User: A phenylalanine sits in a loop of the binding site on this target, an FG-GAP repeat-containing protein from Roseobacteraceae.

Target sequence: MRMRLALCLALLASPVAAQQSNAARYLVAEELAAACEDRGGQFESGIFETDFDGDGQLDLMLHHEGIVCNGVPGRSLFCGAQACTLKIWLRRGDLLKLADEALLASVTVDSATPPVVRGYQHGGQELAFRWTGTGFEVR

Starting nanobody: QLQLVESGGGLVQAGGSMRLSCAASGTSYIFEMGWHRQAPGKQRELVAKIDGLIKEYDDSVKGRFTISRDNTKNTVYLQMNSLKVEDTAVYYCAAKLYSDPDKLYWGQGTQVTVSS

Folding the sequences together gives this model.
Amino acid sequence: MRMRLALCLALLASPVAAQQSNAARYLVAEELAAACEDRGGQFESGIFETDFDGDGQLDLMLHHEGIVCNGVPGRSLFCGAQACTLKIWLRRGDLLKLADEALLASVTVDSATPPVVRGYQHGGQELAFRWTGTGFEVR
Amino acid sequence: QLQLVESGGGLVQAGGSMRLSCAASGTSYIFEMGWHRQAPGKQRELVAKIDGLIKEYDDSVKGRFTISRDNTKNTVYLQMNSLKVEDTAVYYCAAKLYSDPDKLYWGQGTQVTVSS
Repeated sequence: MRMRLALCLALLASPVAAQQSNAARYLVAEELAAACEDRGGQFESGIFETDFDGDGQLDLMLHHEGIVCNGVPGRSLFCGAQACTLKIWLRRGDLLKLADEALLASVTVDSATPPVVRGYQHGGQELAFRWTGTGFEVR
Repeated sequence: QLQLVESGGGLVQAGGSMRLSCAASGTSYIFEMGWHRQAPGKQRELVAKIDGLIKEYDDSVKGRFTISRDNTKNTVYLQMNSLKVEDTAVYYCAAKLYSDPDKLYWGQGTQVTVSS
């Protein structure tokens, strides 16, 4: 009758800040420093590590909507009223190279290969984009 | 304080090409950069703007002009090909900051003159 308690414990093992590499950890720290300055902060959400360009290597996307800064303001300085900056780095050997940015709200990443990134622009228009072989393209 | 410095303008023959550059300094909190132009006797009008992945062009320049941005340098470029006499104008760099997304900040402008 109590076999479902083990399933609840498995759900607690889903950490938010699972970074894959030294390069990814460095970029997360740099984005927090820019976003929160000397106040410090953390990503509550908005760290996406997947194969955004379909080359079989993990890439990094950071969306500032998920940052909580200590003190005031509690949001990233790279957020406007409705939307926050998003940056994508693509893995090239041991390095992550900045490839693109957008200003979006409510960002999601699907499980396609390469994945589709979706969000909303300032004013509420939906935007979706994915890698096409030579760059990211709005669909 | 934000500063926008244009370069690359001048005189060019019709059918020719020209590249404008605009470097922003004084802040890194810029989400949109772009180009507007003002011909003699006309109002200033949008030519092209870029906000990350999103590019917008005036219909009169589509296929001839390309906007791009180097975010590591906070620099925006306008590649102008197949130039026409009607492209003659003062070209102004423009930017929007995260802190006030409805306000445009302007450079001093650079003259582009297309001769026939």

How does the nanobody meet that residue?

Advisor: The target's Phe78 lies against binder Tyr29 in CDR1 and Tyr98 in CDR3. Meanwhile, CDR2 makes a backbone hydrogen bond to Glu101, in a target strand. All structures and binding effects here are computed, not measured. Each round is compared with the reference, the best design so far.

User: What does G52Y+Y98I do?

Advisor: Binder Gly52 grazes target Asp100 and Glu101. Binder Tyr98 rests on target Phe78, Cys79, Thr85 and Leu103, hydrogen-bonding to Thr85. Predicted binding is greatly reduced, and no reliable pose emerges. Crowding at 52 or the lost tyrosine contacts could be responsible.

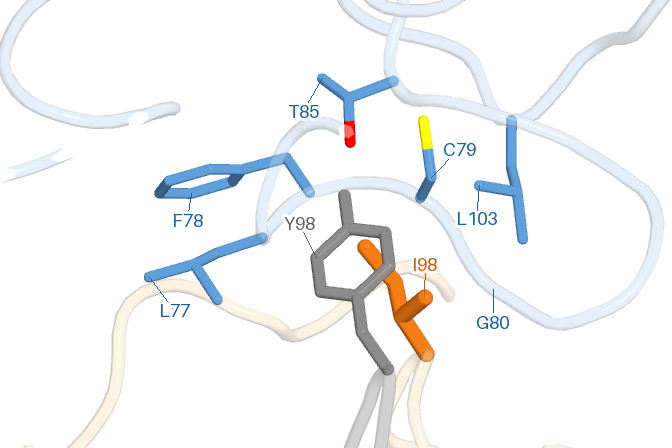
Y98I near target Phe78, Thr85 and Leu103, with the old side chain gray, the new one orange and target residues blue. Dashes in these pictures mark polar contacts in a single prediction; the text follows the consensus of the predictions, so the two can differ.

User: And I54T+Y98I?

Advisor: Binder Ile54 lies against target Gln121 and Leu127, and Tyr98 against the Phe78 patch. The pair is predicted to impair binding severely. The nanobody cannot be placed confidently, and neither mutation can be blamed alone.

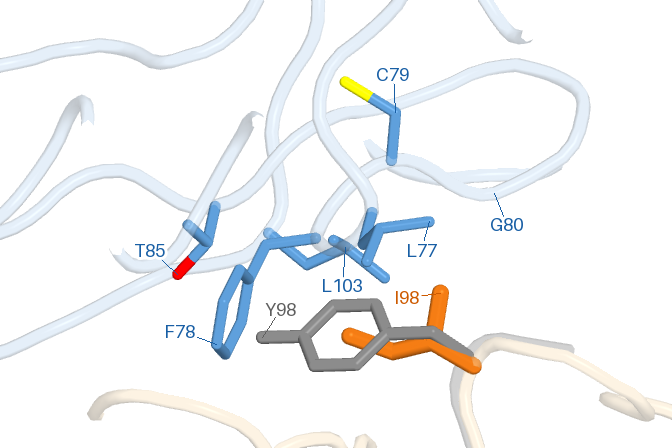
Y98I, overlaid on the reference pose, near target Phe78 and Thr85.

User: What about L53I+P101M?

Advisor: Binder Leu53 contacts target Asp100, Phe129 and Phe136 and makes the backbone bond to Glu101. Binder Pro101 has no steady partner. Predicted binding is greatly improved, making this the reference. Ile53 keeps those contacts, adding packing against Glu101 and a hydrogen bond from its backbone to Asp100, while Met101 reaches target Gly80 and His122. Beta-branched isoleucine may suit strand pairing, and flexible methionine may fill a gap, but their contributions are not separated.

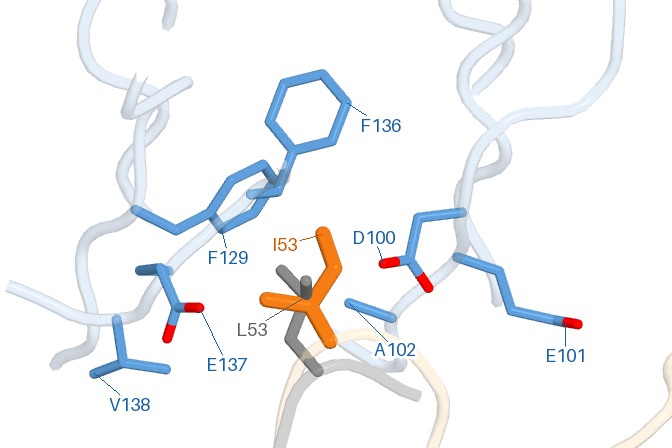
L53I beside target Asp100, Glu101, Phe129 and Phe136.

User: How does F31V+G52Y fare?

Advisor: Binder Phe31 leans on target Leu103, and Gly52 skims the same strand. The mutations are predicted to destabilize the complex greatly, leaving no dependable pose. Lost aromatic packing and added bulk are both plausible causes.

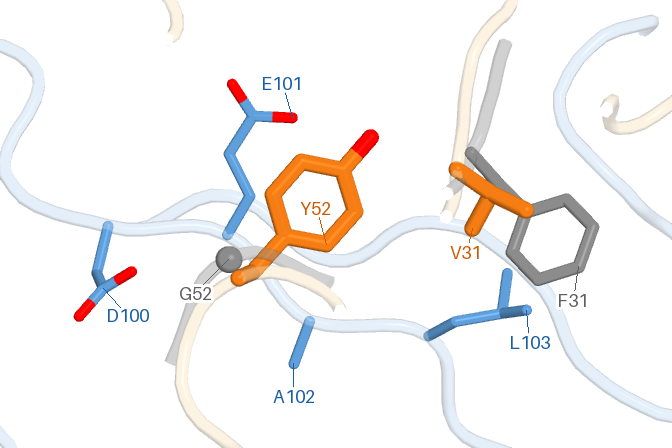
F31V+G52Y along target Asp100 to Leu103.

User: What happens with I54S?

Advisor: Binder Ile54 now touches target Leu127. Predicted binding is sharply reduced. No trustworthy pose remains, but small, polar serine probably cannot replace that hydrophobic contact.

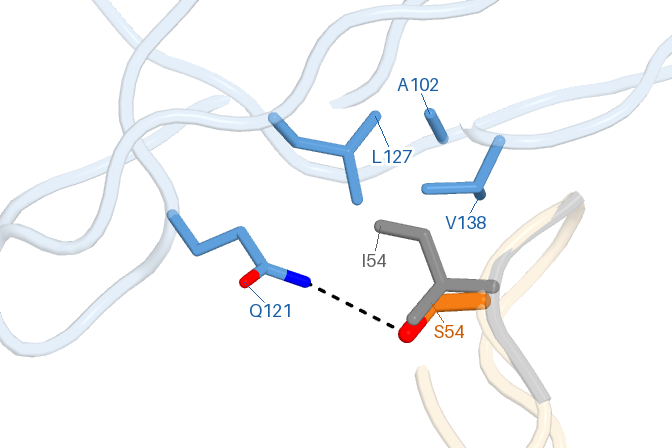
I54S near target Gln121 and Leu127.

User: And G52Q+Y98F?

Advisor: Binder Gly52 borders target Asp100 and Glu101, while Tyr98 hydrogen-bonds to target Thr85. This round is predicted to impair binding heavily, with no settled pose. Phenylalanine lacks the bonding hydroxyl, though glutamine's bulk alone might explain the loss.

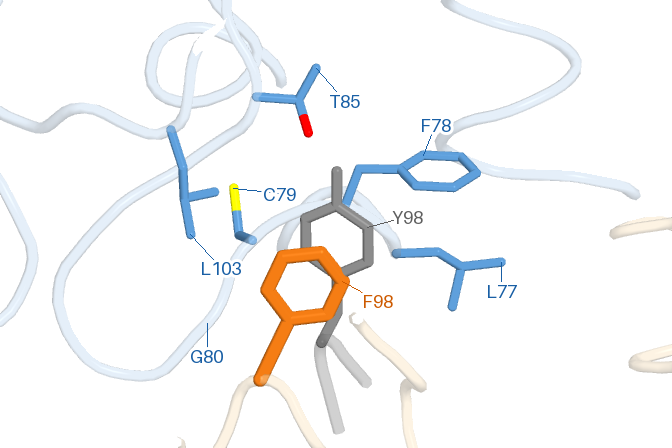
Y98F near target Phe78 and Thr85.

User: What does G52A+M101P do?

Advisor: Binder Gly52 skirts the target strand, and Met101 contacts target Gly80 and His122. Predicted binding is greatly reduced, and the pose is uncertain. The starting design held a pose with Pro101, which suggests that even a methyl group at 52 is unwelcome.

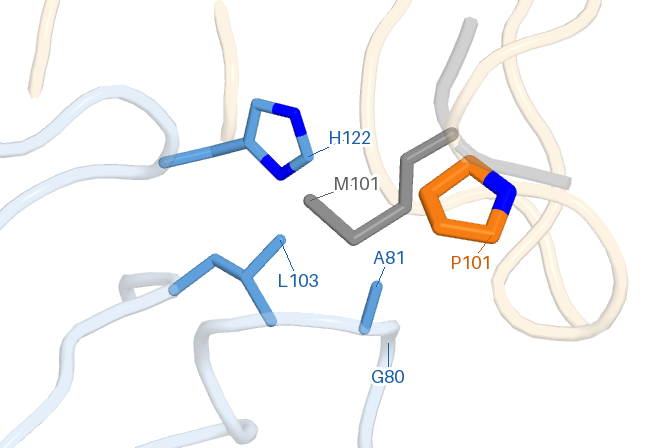
M101P near target Gly80 and His122.

User: How about D51V+M101Y?

Advisor: Binder Asp51 brushes target Glu101, Ala102 and Leu103, while Met101 meets Gly80 and His122. Predicted binding is reduced. Val51 packs against Leu103, and Tyr101 keeps methionine's partners while hydrogen-bonding to the backbone of target Ala83. Binder Tyr29 gains a bond to target Ala34, but Ile53 stops packing against Glu101. These mostly added contacts do not explain the decline.

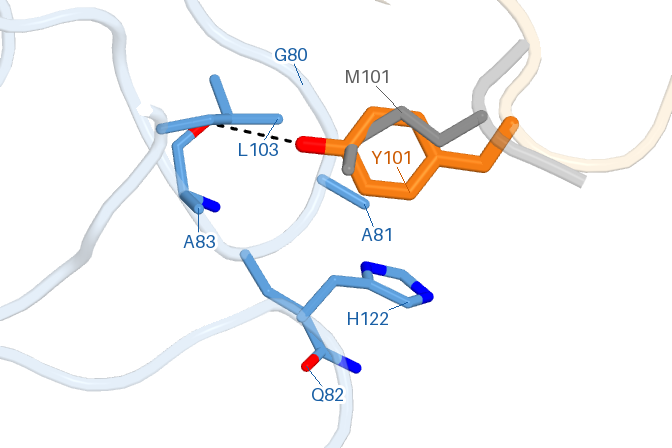
M101Y near target Gly80, Ala83 and His122.

User: And I53K?

Advisor: Binder Ile53 sits against target Asp100, Glu101, Phe129 and Phe136. Lysine is predicted to destabilize the complex. It forms a salt bridge with Asp100 and a hydrogen bond to the Phe136 backbone, but loses packing against Phe136 and Glu101. Binder Tyr98 also loses packing against target Thr85. Charge seems a poor exchange for hydrophobic fit here.

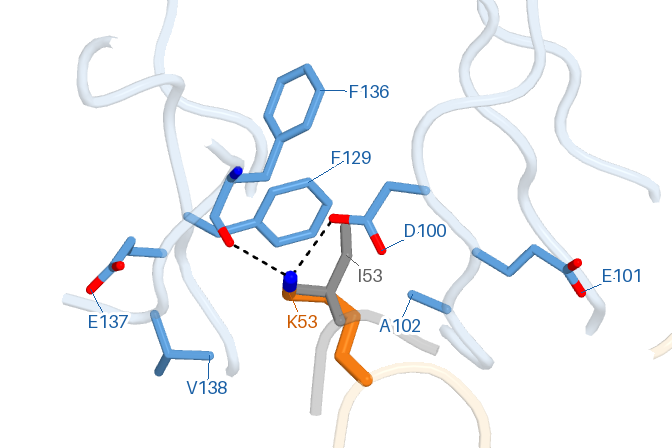
I53K beside target Asp100, Phe129 and Phe136.

User: What comes of S28R+Y29N?

Advisor: Binder Ser28 lightly touches target Phe78. Tyr29 covers target Leu77 and Phe78 and hydrogen-bonds to Glu37. The pair is predicted to impair binding. Both new side chains only graze the loop, so losing the ring probably matters.

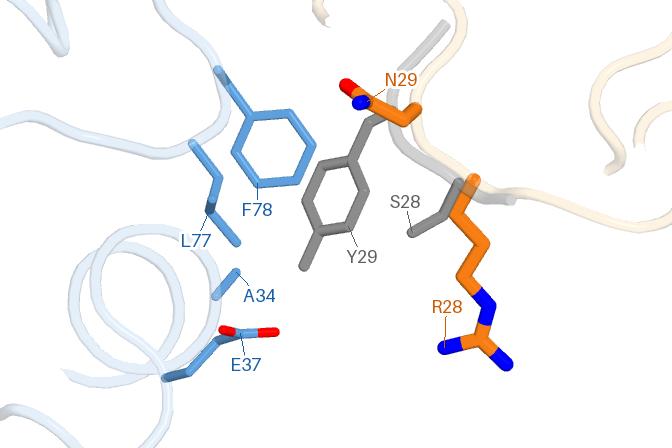
S28R+Y29N near target Glu37, Leu77 and Phe78.

User: And D51I+G52S?

Advisor: Binder Asp51 and Gly52 make only glancing contact with target Asp100 to Leu103. Predicted binding is strongly reduced, with no credible pose. This fits a shortage of room at 52, although Ile51 may contribute.

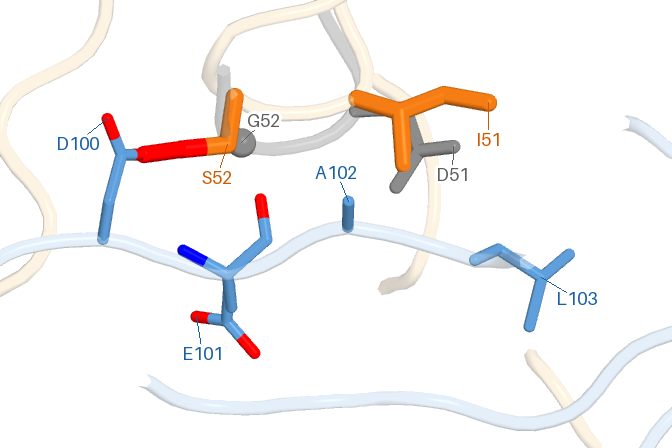
D51I+G52S along target Asp100 to Leu103.

User: What does Y98E do?

Advisor: Binder Tyr98 still contacts target Phe78, Cys79, Thr85 and Leu103. Glutamate is predicted to stabilize the complex, and this variant becomes the reference. The pose shifts: Glu98 lies against target Gly80, Ala81 and His122, hydrogen-bonding to His122 and the Ala81 backbone. Binder Tyr29 leaves target Glu37 and Leu77 for Cys79 and Gly80, binder Ser28 picks up Leu77, and binder Phe31 releases Leu103. The carboxylate probably benefits from well-placed hydrogen-bond donors, while Tyr29 takes over some of the vacated surface.

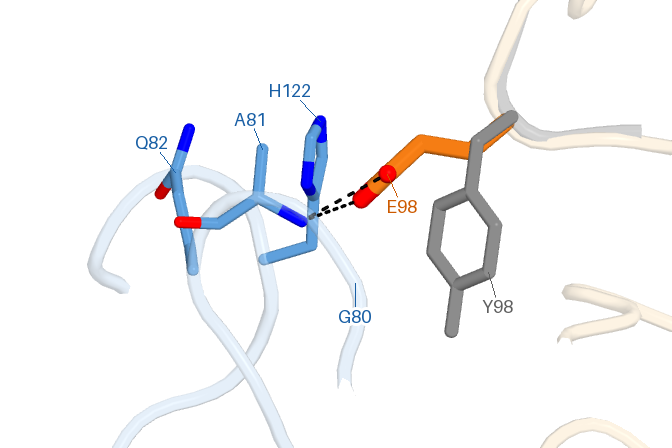
Y98E near target Ala81 and His122, with the old binder overlaid on the new pose.

User: How about Y29F?

Advisor: Binder Tyr29 now rests on target Phe78, Cys79, Gly80 and Leu103. Predicted binding is reduced. Phenylalanine keeps the same partners, and a like-charge approach between binder Asp70 and target Glu101 disappears, so the contacts leave the preference for tyrosine unexplained.

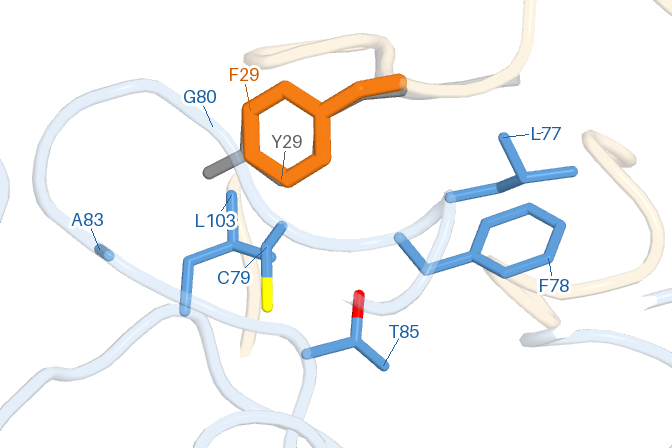
Y29F near target Phe78, Cys79, Gly80 and Leu103.

User: And G52I?

Advisor: Binder Gly52 just reaches target Asp100, Glu101 and Ala102. This mutation alone is predicted to impair binding severely, and no convincing pose results. A side chain here probably keeps CDR2 from approaching the target strand, consistent with every earlier replacement.

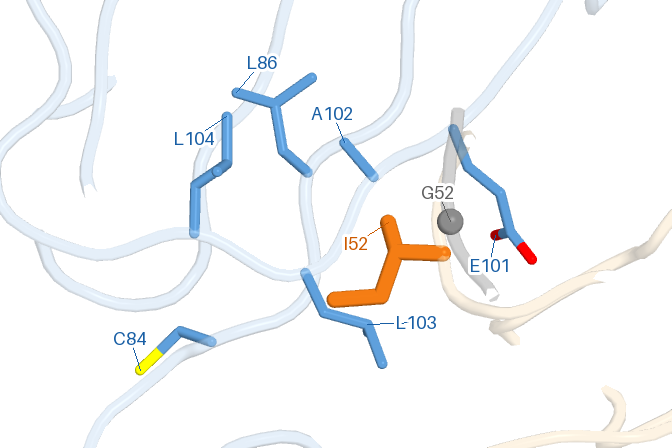
G52I, overlaid on the reference pose, near target Glu101, Ala102 and Leu103.

User: What about S28P+M101T?

Advisor: Binder Ser28 contacts target Leu77 and Phe78, hydrogen-bonding to the Leu77 backbone. Met101 now only brushes target His122. Predicted binding is greatly reduced. Pro28 keeps the packing but loses the bond, and Thr101 has no lasting contact. Proline's inability to donate a hydrogen bond may matter, though the effects are not separable. New contacts from binder Tyr29 to target Ala83 and binder Asn71 to target Glu101 do not compensate.

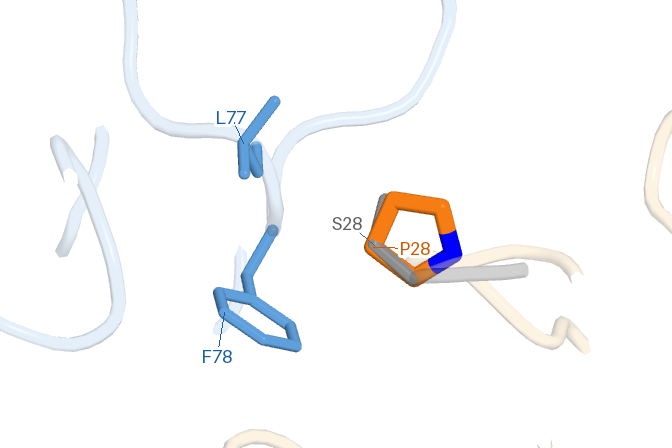
S28P beside target Leu77 and Phe78.

User: What happens with Y29E?

Advisor: Binder Tyr29 covers the target's Phe78 loop and Leu103. Glutamate is predicted to destabilize the complex greatly. The pose becomes unreliable, plausibly because a charge replaces a ring on a largely nonpolar surface.

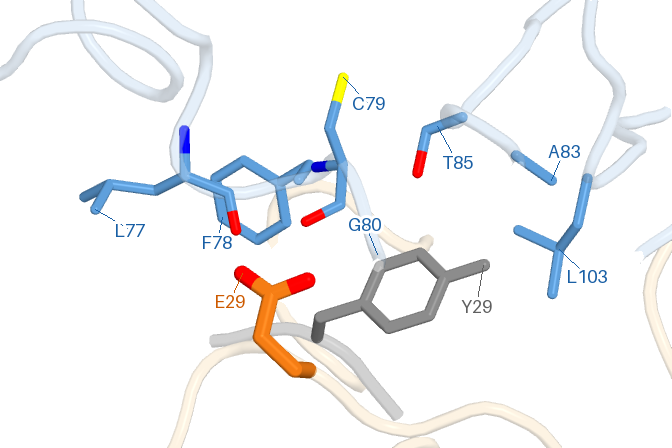
Y29E, overlaid on the reference pose, near target Phe78 and Leu103.

User: And G52P+E98D?

Advisor: Binder Gly52 skims the target strand, and Glu98 bonds to target Ala81 and His122. Predicted binding is sharply reduced, without a clear pose. Proline may distort CDR2, and the shorter aspartate may not reach glutamate's partners.

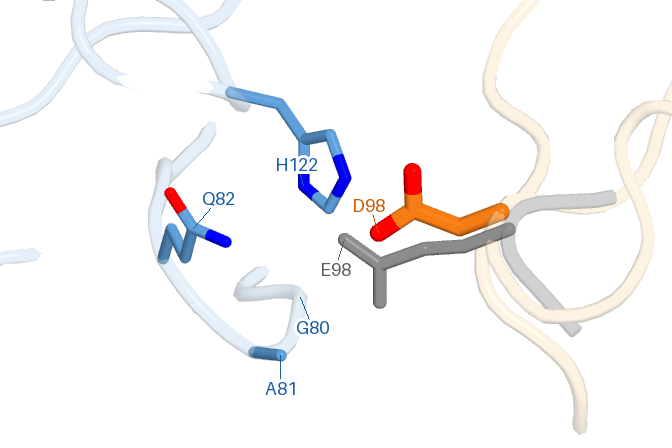
E98D, overlaid on the reference pose, near target Ala81 and His122.

User: Which design is best overall?

Advisor: The one carrying L53I+Y98E+P101M, whose predicted binding is greatly improved over the start, with a confidently modelled interface.

Its sequence: QLQLVESGGGLVQAGGSMRLSCAASGTSYIFEMGWHRQAPGKQRELVAKIDGIIKEYDDSVKGRFTISRDNTKNTVYLQMNSLKVEDTAVYYCAAKLESDMDKLYWGQGTQVTVSS

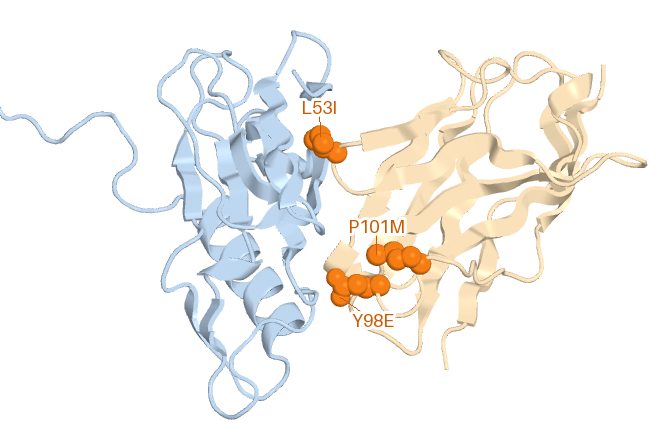
The final complex, target pale blue and binder pale orange, with the side chains of L53I+Y98E+P101M as orange spheres.

User: What does this target want from a binder?

Advisor: Along the target's Glu101 strand, the predictions favor binder Gly52 for close approach and hydrophobic Ile53 against target Phe129 and Phe136. Isoleucine is also preferred to serine at binder position 54, at least before the pose shift.

At the target's Phe78 loop, they favor tyrosine at binder position 29, probably a small hydrogen-bond donor at 28, and glutamate at 98 to reach target Ala81 and His122. Binder Met101 accompanies the best designs but is never varied alone.

The modelled interface also has untested salt bridges, from binder Lys55, Arg69 and Asp70 to target Asp100, Glu101 and Lys87 respectively, and hydrogen bonds from binder Asn71 and Thr72.

The predictions argue against a side chain at 52, lysine at 53, and removing the ring or hydroxyl at 29.